A glutamate on a strand of the target, a GntR family transcriptional regulator from Actinomycetes, faced two arginines of the starting design, a 68-residue minibinder. All structures and outcomes reported here were computed by a structural model and remain plausible predictions, unverified by measurement.

Target sequence (possibly one domain of the protein): MLRIERLRLASGEPMAIETTHLSARRFPGLRGVLASCPSLYTALAEVYGVRLSSADETIETSLSTPREAALLATDVGLPMLLMSRHSRDAEGAPVEWVRSVYRGSRYKFVATLRRPAVWGA

Starting design: GPAKVNVEVSGGKIRATLEDLDVDPEHLELALNAAEAVLKRMQPDSIDINIEALGKDRVRIHIRLKFN

A model of the two together, with the target as the first chain:
Amino acid sequence: MLRIERLRLASGEPMAIETTHLSARRFPGLRGVLASCPSLYTALAEVYGVRLSSADETIETSLSTPREAALLATDVGLPMLLMSRHSRDAEGAPVEWVRSVYRGSRYKFVATLRRPAVWGA
Amino acid sequence: GPAKVNVEVSGGKIRATLEDLDVDPEHLELALNAAEAVLKRMQPDSIDINIEALGKDRVRIHIRLKFN
């Protein structure tokens, strides 16, 4: 099992902790590939010939724990985003499992989803 | 005001319609912004969305993404 953990910053401040799990056997040398190709999905497609067929994303809001507040340099009890993604290829085999914790209270986004993204005309 | 989600899917997928959720608008806005970012990043061919209010300060969005 390959596990990649990243502390994501915005304007020099911690915004998220992201943990990605992939098969080390299925993706040998992936860490080295990502050093020269920072896009994971591009690397999976171009180097390993693997494309996603489906993904399940879960997004949940919650209040921060003391540990999360400390790691993200924020106050306890402020909103956090908990995100999880399980991705599969065309044969239904797992490709990646990603878990993330994002700061919610410091940055506000406003969005209206009028139409989901549809690939190409 | 409260965030809206209108989902229109080609290929016979089910549209998601939000009614009033018993959740503070800040949490719903945050979750919907994250959902939009996922859609923009992943650019799926179709989606299926389920949204649950788990309490005043908790909302869960589940997105099933398909790629052709």

That glutamate, target E60, formed salt bridges with binder R58 and R60. Both belonged to the binder's fourth strand, which paired through backbone hydrogen bonds with target S53, A55, E57, I59 and T61. Alongside it, the binder's first helix lay against target residues including I59, L81, R85, G104 and A111.

## Mutant 1: P44M/R60V

P44M/R60V was computed to be strongly unfavorable. Binder R60 had lain against target T58 and paired with target E60, whereas P44, in a loop, had no stable contact. The mutant could not be placed reliably on the target. Valine cannot form a salt bridge and methionine lacks proline's rigidity, so either substitution may have contributed.

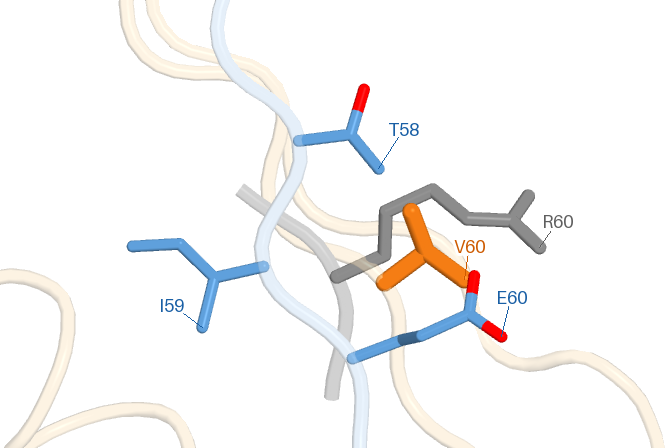
R60V is shown with target T58, I59 and E60, with the old side chain in gray, the new one in orange and target residues in blue. Each close-up shows one of several predicted models, with close polar atoms joined by dashes; only those that persist from model to model count as bonds in the text.

## Mutant 2: Q43Y

By the model, Q43Y was far less likely to bind than the starting design. Binder Q43, in the loop after the first helix, had made no lasting contact with the target, yet tyrosine left the binding position uncertain. The contacts did not explain this result.

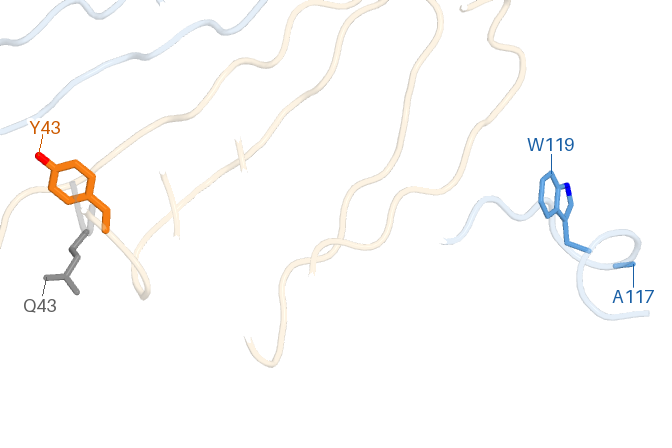
Q43Y is shown with target A117 and W119.

## Mutant 3: L30H/R64W

L30H/R64W was computed to be unfavorable. Binder L30, in the helix, had rested on target L81 and G104, and strand residue R64 had formed a salt bridge with target D56. No reliable complex emerged. A polar ring in a nonpolar patch and the loss of a charge pair were both plausible causes.

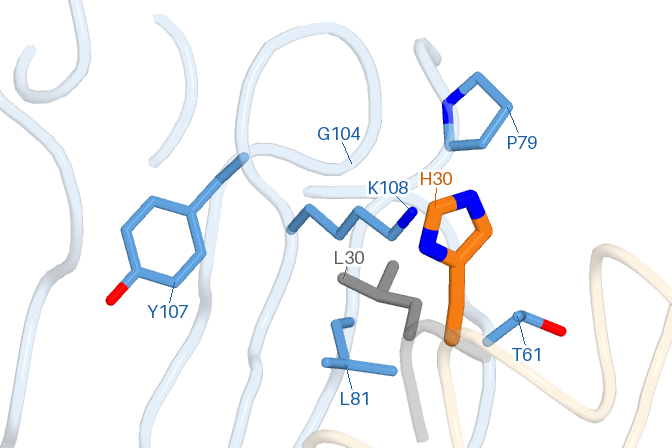
L30H is shown with target T61, P79, L81, G104, Y107 and K108.

## Mutant 4: Q43P

Q43P was less likely to bind, according to the model. As with tyrosine, replacing a binder residue that had no stable target contact left the complex poorly defined. Both results could reflect a change in the loop's shape, although the contacts offered no evidence for this.

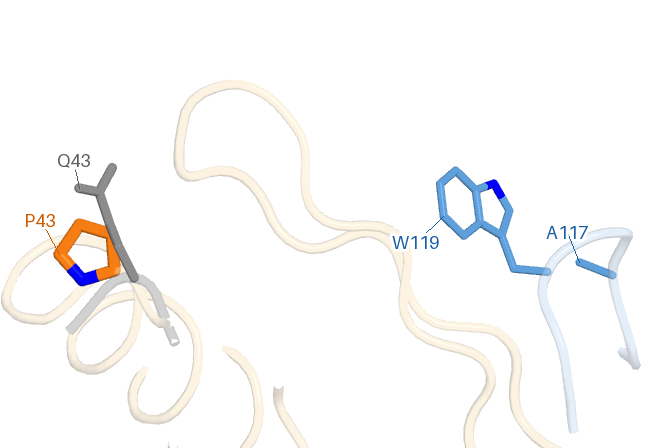
Q43P is shown with target A117 and W119.

## Mutant 5: N33D/L39K

The computed effect of N33D/L39K was unfavorable. In the binder's helix, N33 had touched target F109 and hydrogen-bonded to its backbone, while L39 only grazed target L113. The model found no dependable arrangement for the mutant. Aspartate lacks asparagine's hydrogen-bond donor, and lysine put a charge in place of a hydrophobic side chain, but their effects could not be separated.

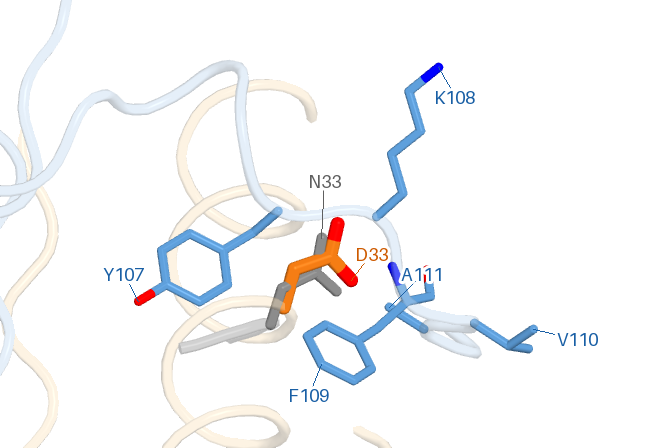
N33D is shown with target Y107, K108, F109, V110 and A111.

## Mutant 6: L30F/F67M

L30F/F67M made binding less likely in the model. Binder F30 kept leucine's contacts with target L81 and G104 and also reached target T61 and Y107. At the strand's end, binder M67 retained the contacts with target L52, S53 and S54. However, the binder shifted, its H62 lost a hydrogen bond to target D56, and its R64 stopped packing against that residue. Gains on the helix may have come at the strand's expense.

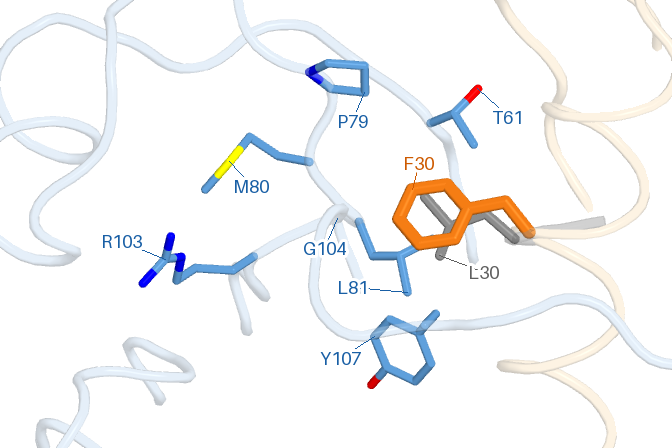
L30F is shown with target T61, P79, M80, L81, R103, G104 and Y107.

## Mutant 7: Q43M/P44A

Q43M/P44A was also computed to be unfavorable. Neither binder loop position held a steady target contact before or after, and the only difference was an added contact between binder F67 and target A55, which did not account for the result. The starting design remained the best design so far.

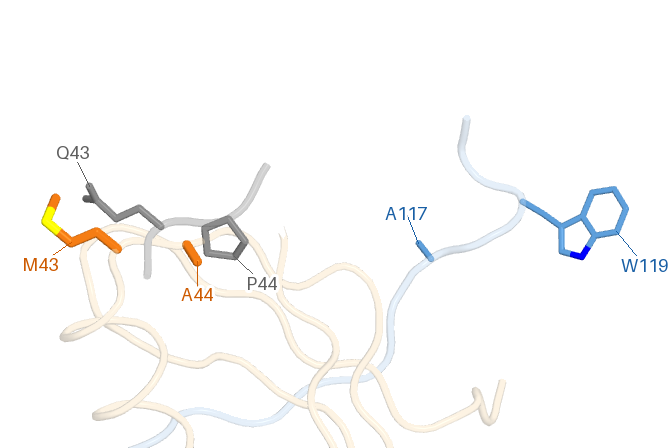
Q43M and P44A are shown with target A117 and W119.

## Mutant 8: D57Y

D57Y was computed to be favorable and became the best design so far. In the binder loop leading into the pairing strand, aspartate had only brushed target T61, and tyrosine brushed T61 and S62. The larger changes came as the binder shifted: its L30 gained packing on target T61 and its R58 on target E60, while its N33 no longer packed on target F109. The benefit may therefore have come from reseating the binder, or from removing a negative charge near an acidic target strand.

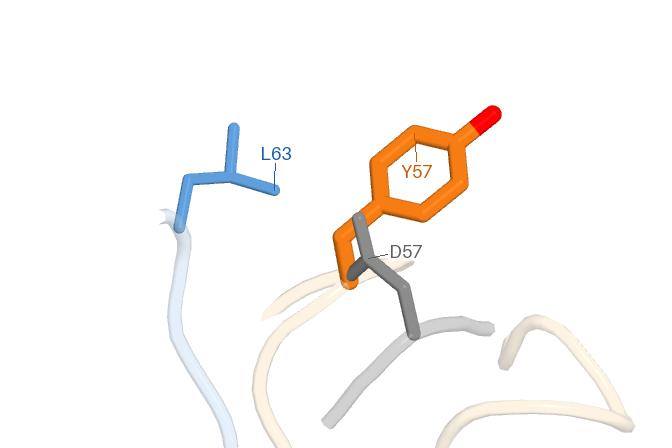
D57Y is shown with target L63.

## Mutant 9: R41M

R41M, made on the D57Y design, was computed to be neutral and was not kept. Binder R41, in the helix, had sat close to the like-charged target R85, which methionine touched only lightly. The binder also moved, and its L30 lost contact with target T61. Any relief of repulsion may have been small or offset by that loss.

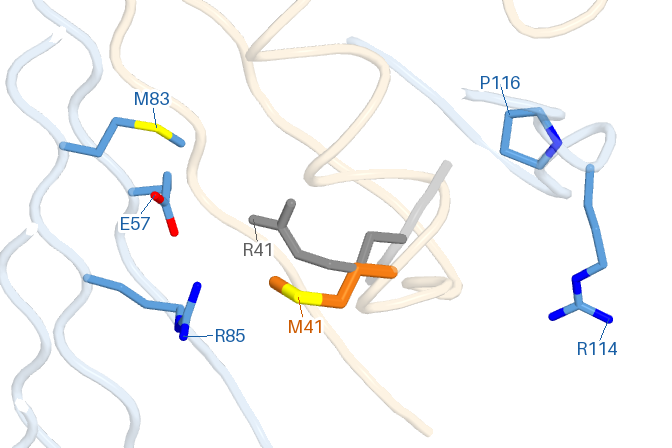
R41M is shown with target E57, M83, R85, R114 and P116.

## Mutant 10: V59I/R64K

V59I/R64K was about as likely to bind as the best design so far, by the model, and was set aside. Binder I59 preserved valine's backbone hydrogen bonding to target T61. Binder K64 kept the salt bridge with target D56, though not arginine's packing against it. These conservative substitutions apparently retained what the strand needed, a β-branched side chain and a positive charge.

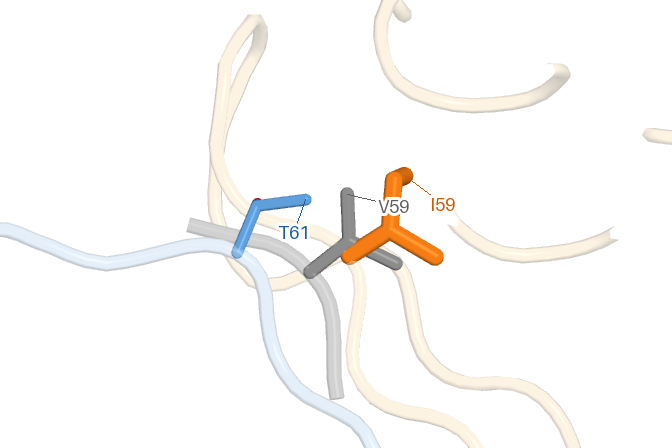
V59I is shown with target T61.

## Mutant 11: I61L/L65W

The model rated I61L/L65W as strongly unfavorable. Both binder strand positions kept their backbone bonds, to target I59 and A55 respectively, and W65 still lay on A55 while adding a hydrogen bond to target E57. The binder shifted, so that its I63 packed on target E57 and I59 but its A34 lost target Y107. The bulky indole may have disturbed the fit of helix and strand, although leucine's weaker preference for strands could also have mattered.

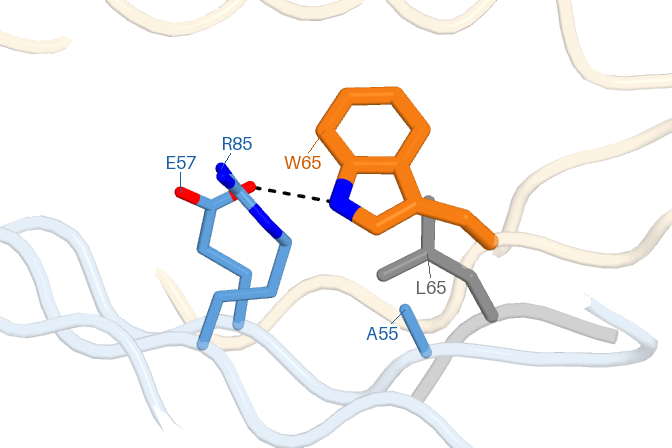
L65W is shown with target A55, E57 and R85.

## Mutant 12: V59S

V59S was much less likely to bind, by the model. Binder V59 had bonded to target T61 through its backbone, which serine could in principle also do, yet no reliable complex was obtained. Since isoleucine had been tolerated here, a hydrophobic, β-branched side chain probably helped hold the strand in shape for pairing.

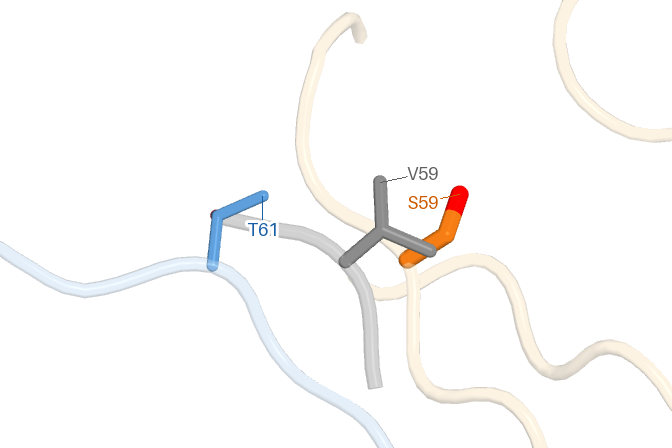
V59S is shown with target T61.

## Mutant 13: Y57F

Y57F was computed to be unfavorable. Binder Y57 had lightly touched target T61 and S62, whereas F57 made a backbone hydrogen bond to T61. The binder shifted, and its A34 lost contact with target Y107. Phenylalanine is also uncharged and aromatic, so tyrosine's advantage seemed to involve its hydroxyl, although no partner for that group was identified.

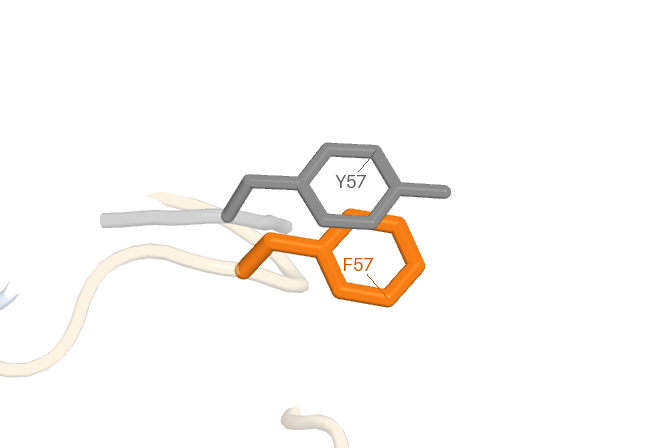
Y57F is shown alone, as no target residue was close enough to be drawn.

## Mutant 14: H27F/A37N

H27F/A37N was more likely to bind, by the model, and joined D57Y in the best design so far. In the binder's helix, H27 had touched and hydrogen-bonded to target T61. F27 gave up that bond but spread across target T61, L63 and P79, a largely nonpolar surface suited to a phenyl ring. Binder N37 kept alanine's packing on target Y107 and A111 and added a hydrogen bond to Y107. Either substitution, or both, could have supplied the gain.

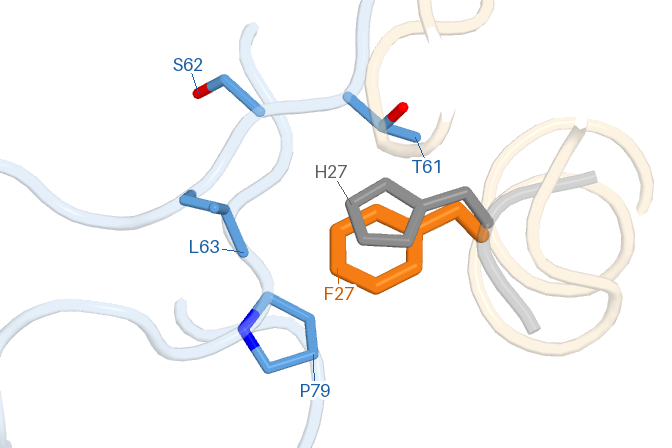
H27F is shown with target T61, S62, L63 and P79.

## Mutant 15: K40R/H62R

K40R/H62R had no appreciable computed effect and was not carried forward. Binder position 40, in the helix, made no stable target contact with either side chain. Binder H62 by now touched and hydrogen-bonded to target T58, while R62 only skimmed target E57 and T58. The histidine's bond thus appeared dispensable, unless the added positive charge compensated for it.

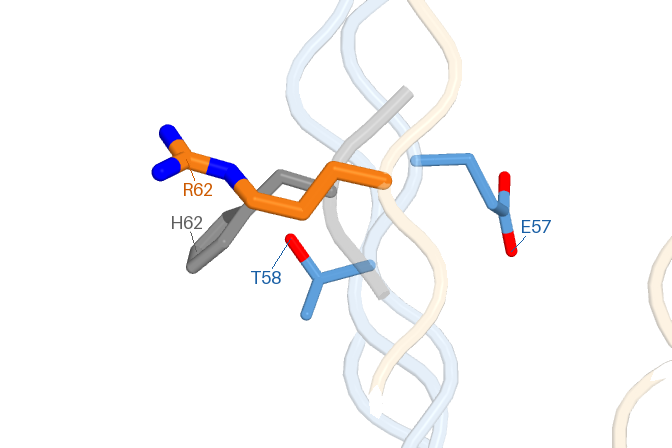
H62R is shown with target E57 and T58.

## Mutant 16: I49V/Y57D

I49V/Y57D was less likely to bind than the best design so far, by the model. Binder position 49, on the third strand, had no steady target contact before or after. In the current complex, binder Y57 packed on target L63 and made a backbone hydrogen bond to target T61, and aspartate kept only the bond. The binder shifted, and its R58 lost packing on target E60, reversing a gain seen with D57Y.

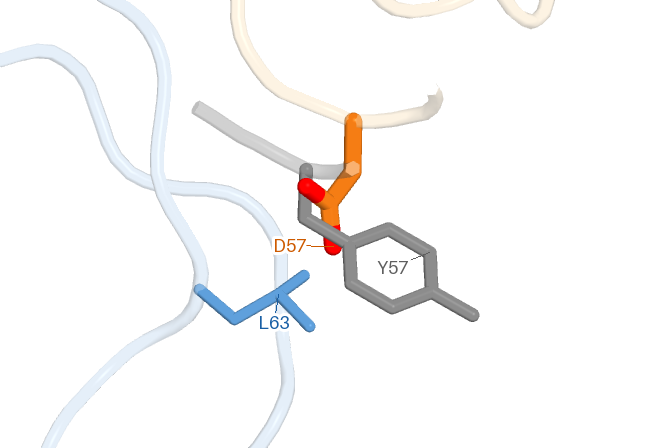
Y57D is shown with target L63.

## Mutant 17: N50K/L65M

For N50K/L65M, the computed likelihood of binding was essentially unchanged, and neither substitution was kept. Binder position 50 stayed out of steady contact, and binder M65 reproduced leucine's packing and backbone bond with target A55. Binder F67 gained contact with target A55, while binder R64 lost packing on target D56. Flexible methionine seemed easier to accommodate than tryptophan had been.

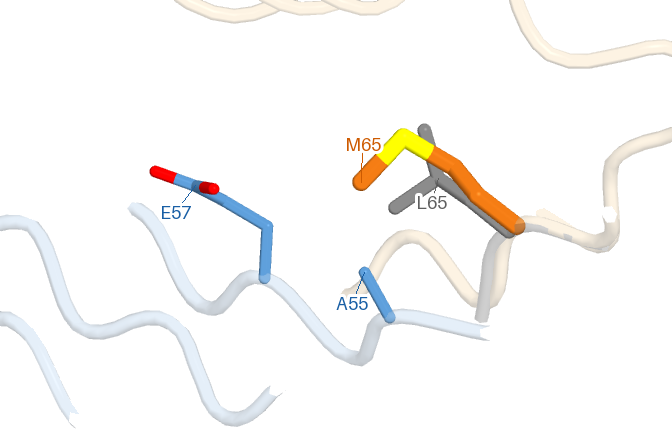
L65M is shown with target A55 and E57.

## Mutant 18: I61V

I61V was computed to be neither favorable nor unfavorable, so isoleucine stayed. Both side chains supported the backbone hydrogen bond from this binder strand position to target I59. Valine retained β-branching, and the missing carbon apparently mattered little.

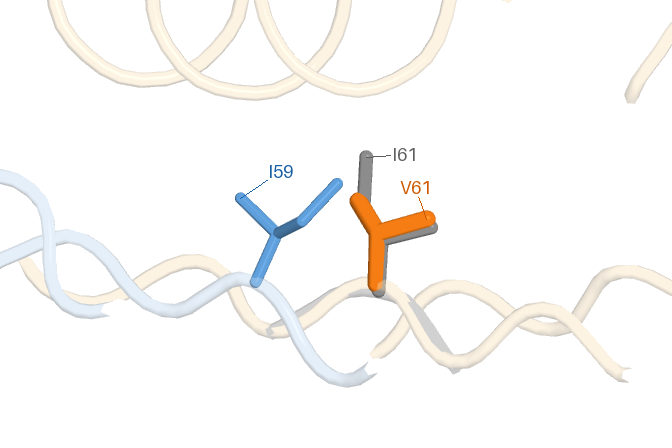
I61V is shown with target I59.

## Mutant 19: S10T/Y57D

S10T/Y57D was computed to be unfavorable. Binder position 10, on the first strand, had no lasting target contact with either residue. Binder D57 again kept the backbone bond to target T61 but lost tyrosine's packing on target L63, and the binder shifted. Two such results with different partner substitutions, together with the earlier gain from D57Y alone, pointed to Y57D as the likely cause.

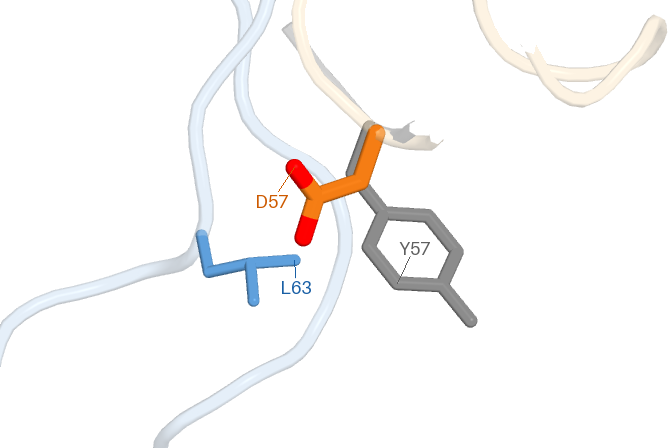
Y57D is shown with target L63.

## The final design and what the target wants

The best design overall carried H27F/A37N/D57Y. By the model, it was far more likely to bind than the starting design, and its interface was predicted with confidence.

Final design: GPAKVNVEVSGGKIRATLEDLDVDPEFLELALNAAENVLKRMQPDSIDINIEALGKYRVRIHIRLKFN

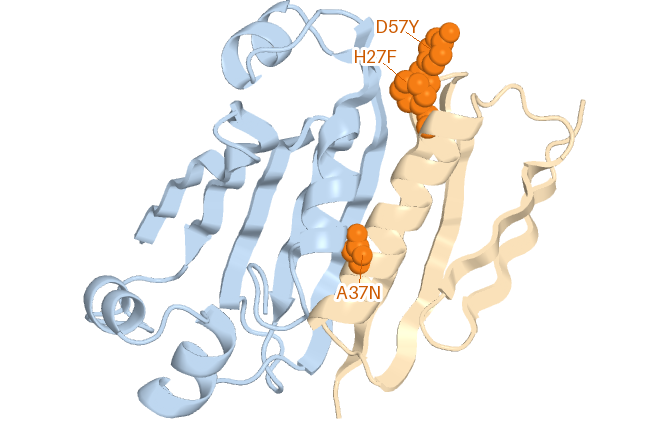
The whole final complex is shown with the target in pale blue, the binder in pale orange and the side chains that differ from the start as orange spheres.

The predictions favored a binder strand paired with target S53 to T61, through the backbones of binder V59, I61, I63, L65 and F67. Valine or isoleucine suited binder positions 59 and 61, and leucine or methionine suited position 65. Positive side chains complemented the target's acidic residues, with binder R58 and R60 facing target E60, and arginine or lysine at binder position 64 facing target D56. In the preceding binder loop, tyrosine at position 57, beside target L63, was preferred over aspartate and phenylalanine.

On the binder's helix, the favored design set mostly nonpolar side chains against the target: F27 on target L63 and P79, L30 and A34 on target L81 and Y107, and M42 on target Y41 and R85. Binder N37 added a hydrogen bond to target Y107, though its contribution was never separated from that of F27.

The predictions argued against serine at binder position 59 and against replacing binder Q43, despite its lack of stable contacts. With less certainty, because they were tested only in pairs, they disfavored histidine or phenylalanine at binder position 30, tryptophan at 65, new charges at 33 and 39, and loss of the positive charge at 60 or 64. Added contacts did not ensure better predicted binding when they came with a shift that loosened other parts of the interface.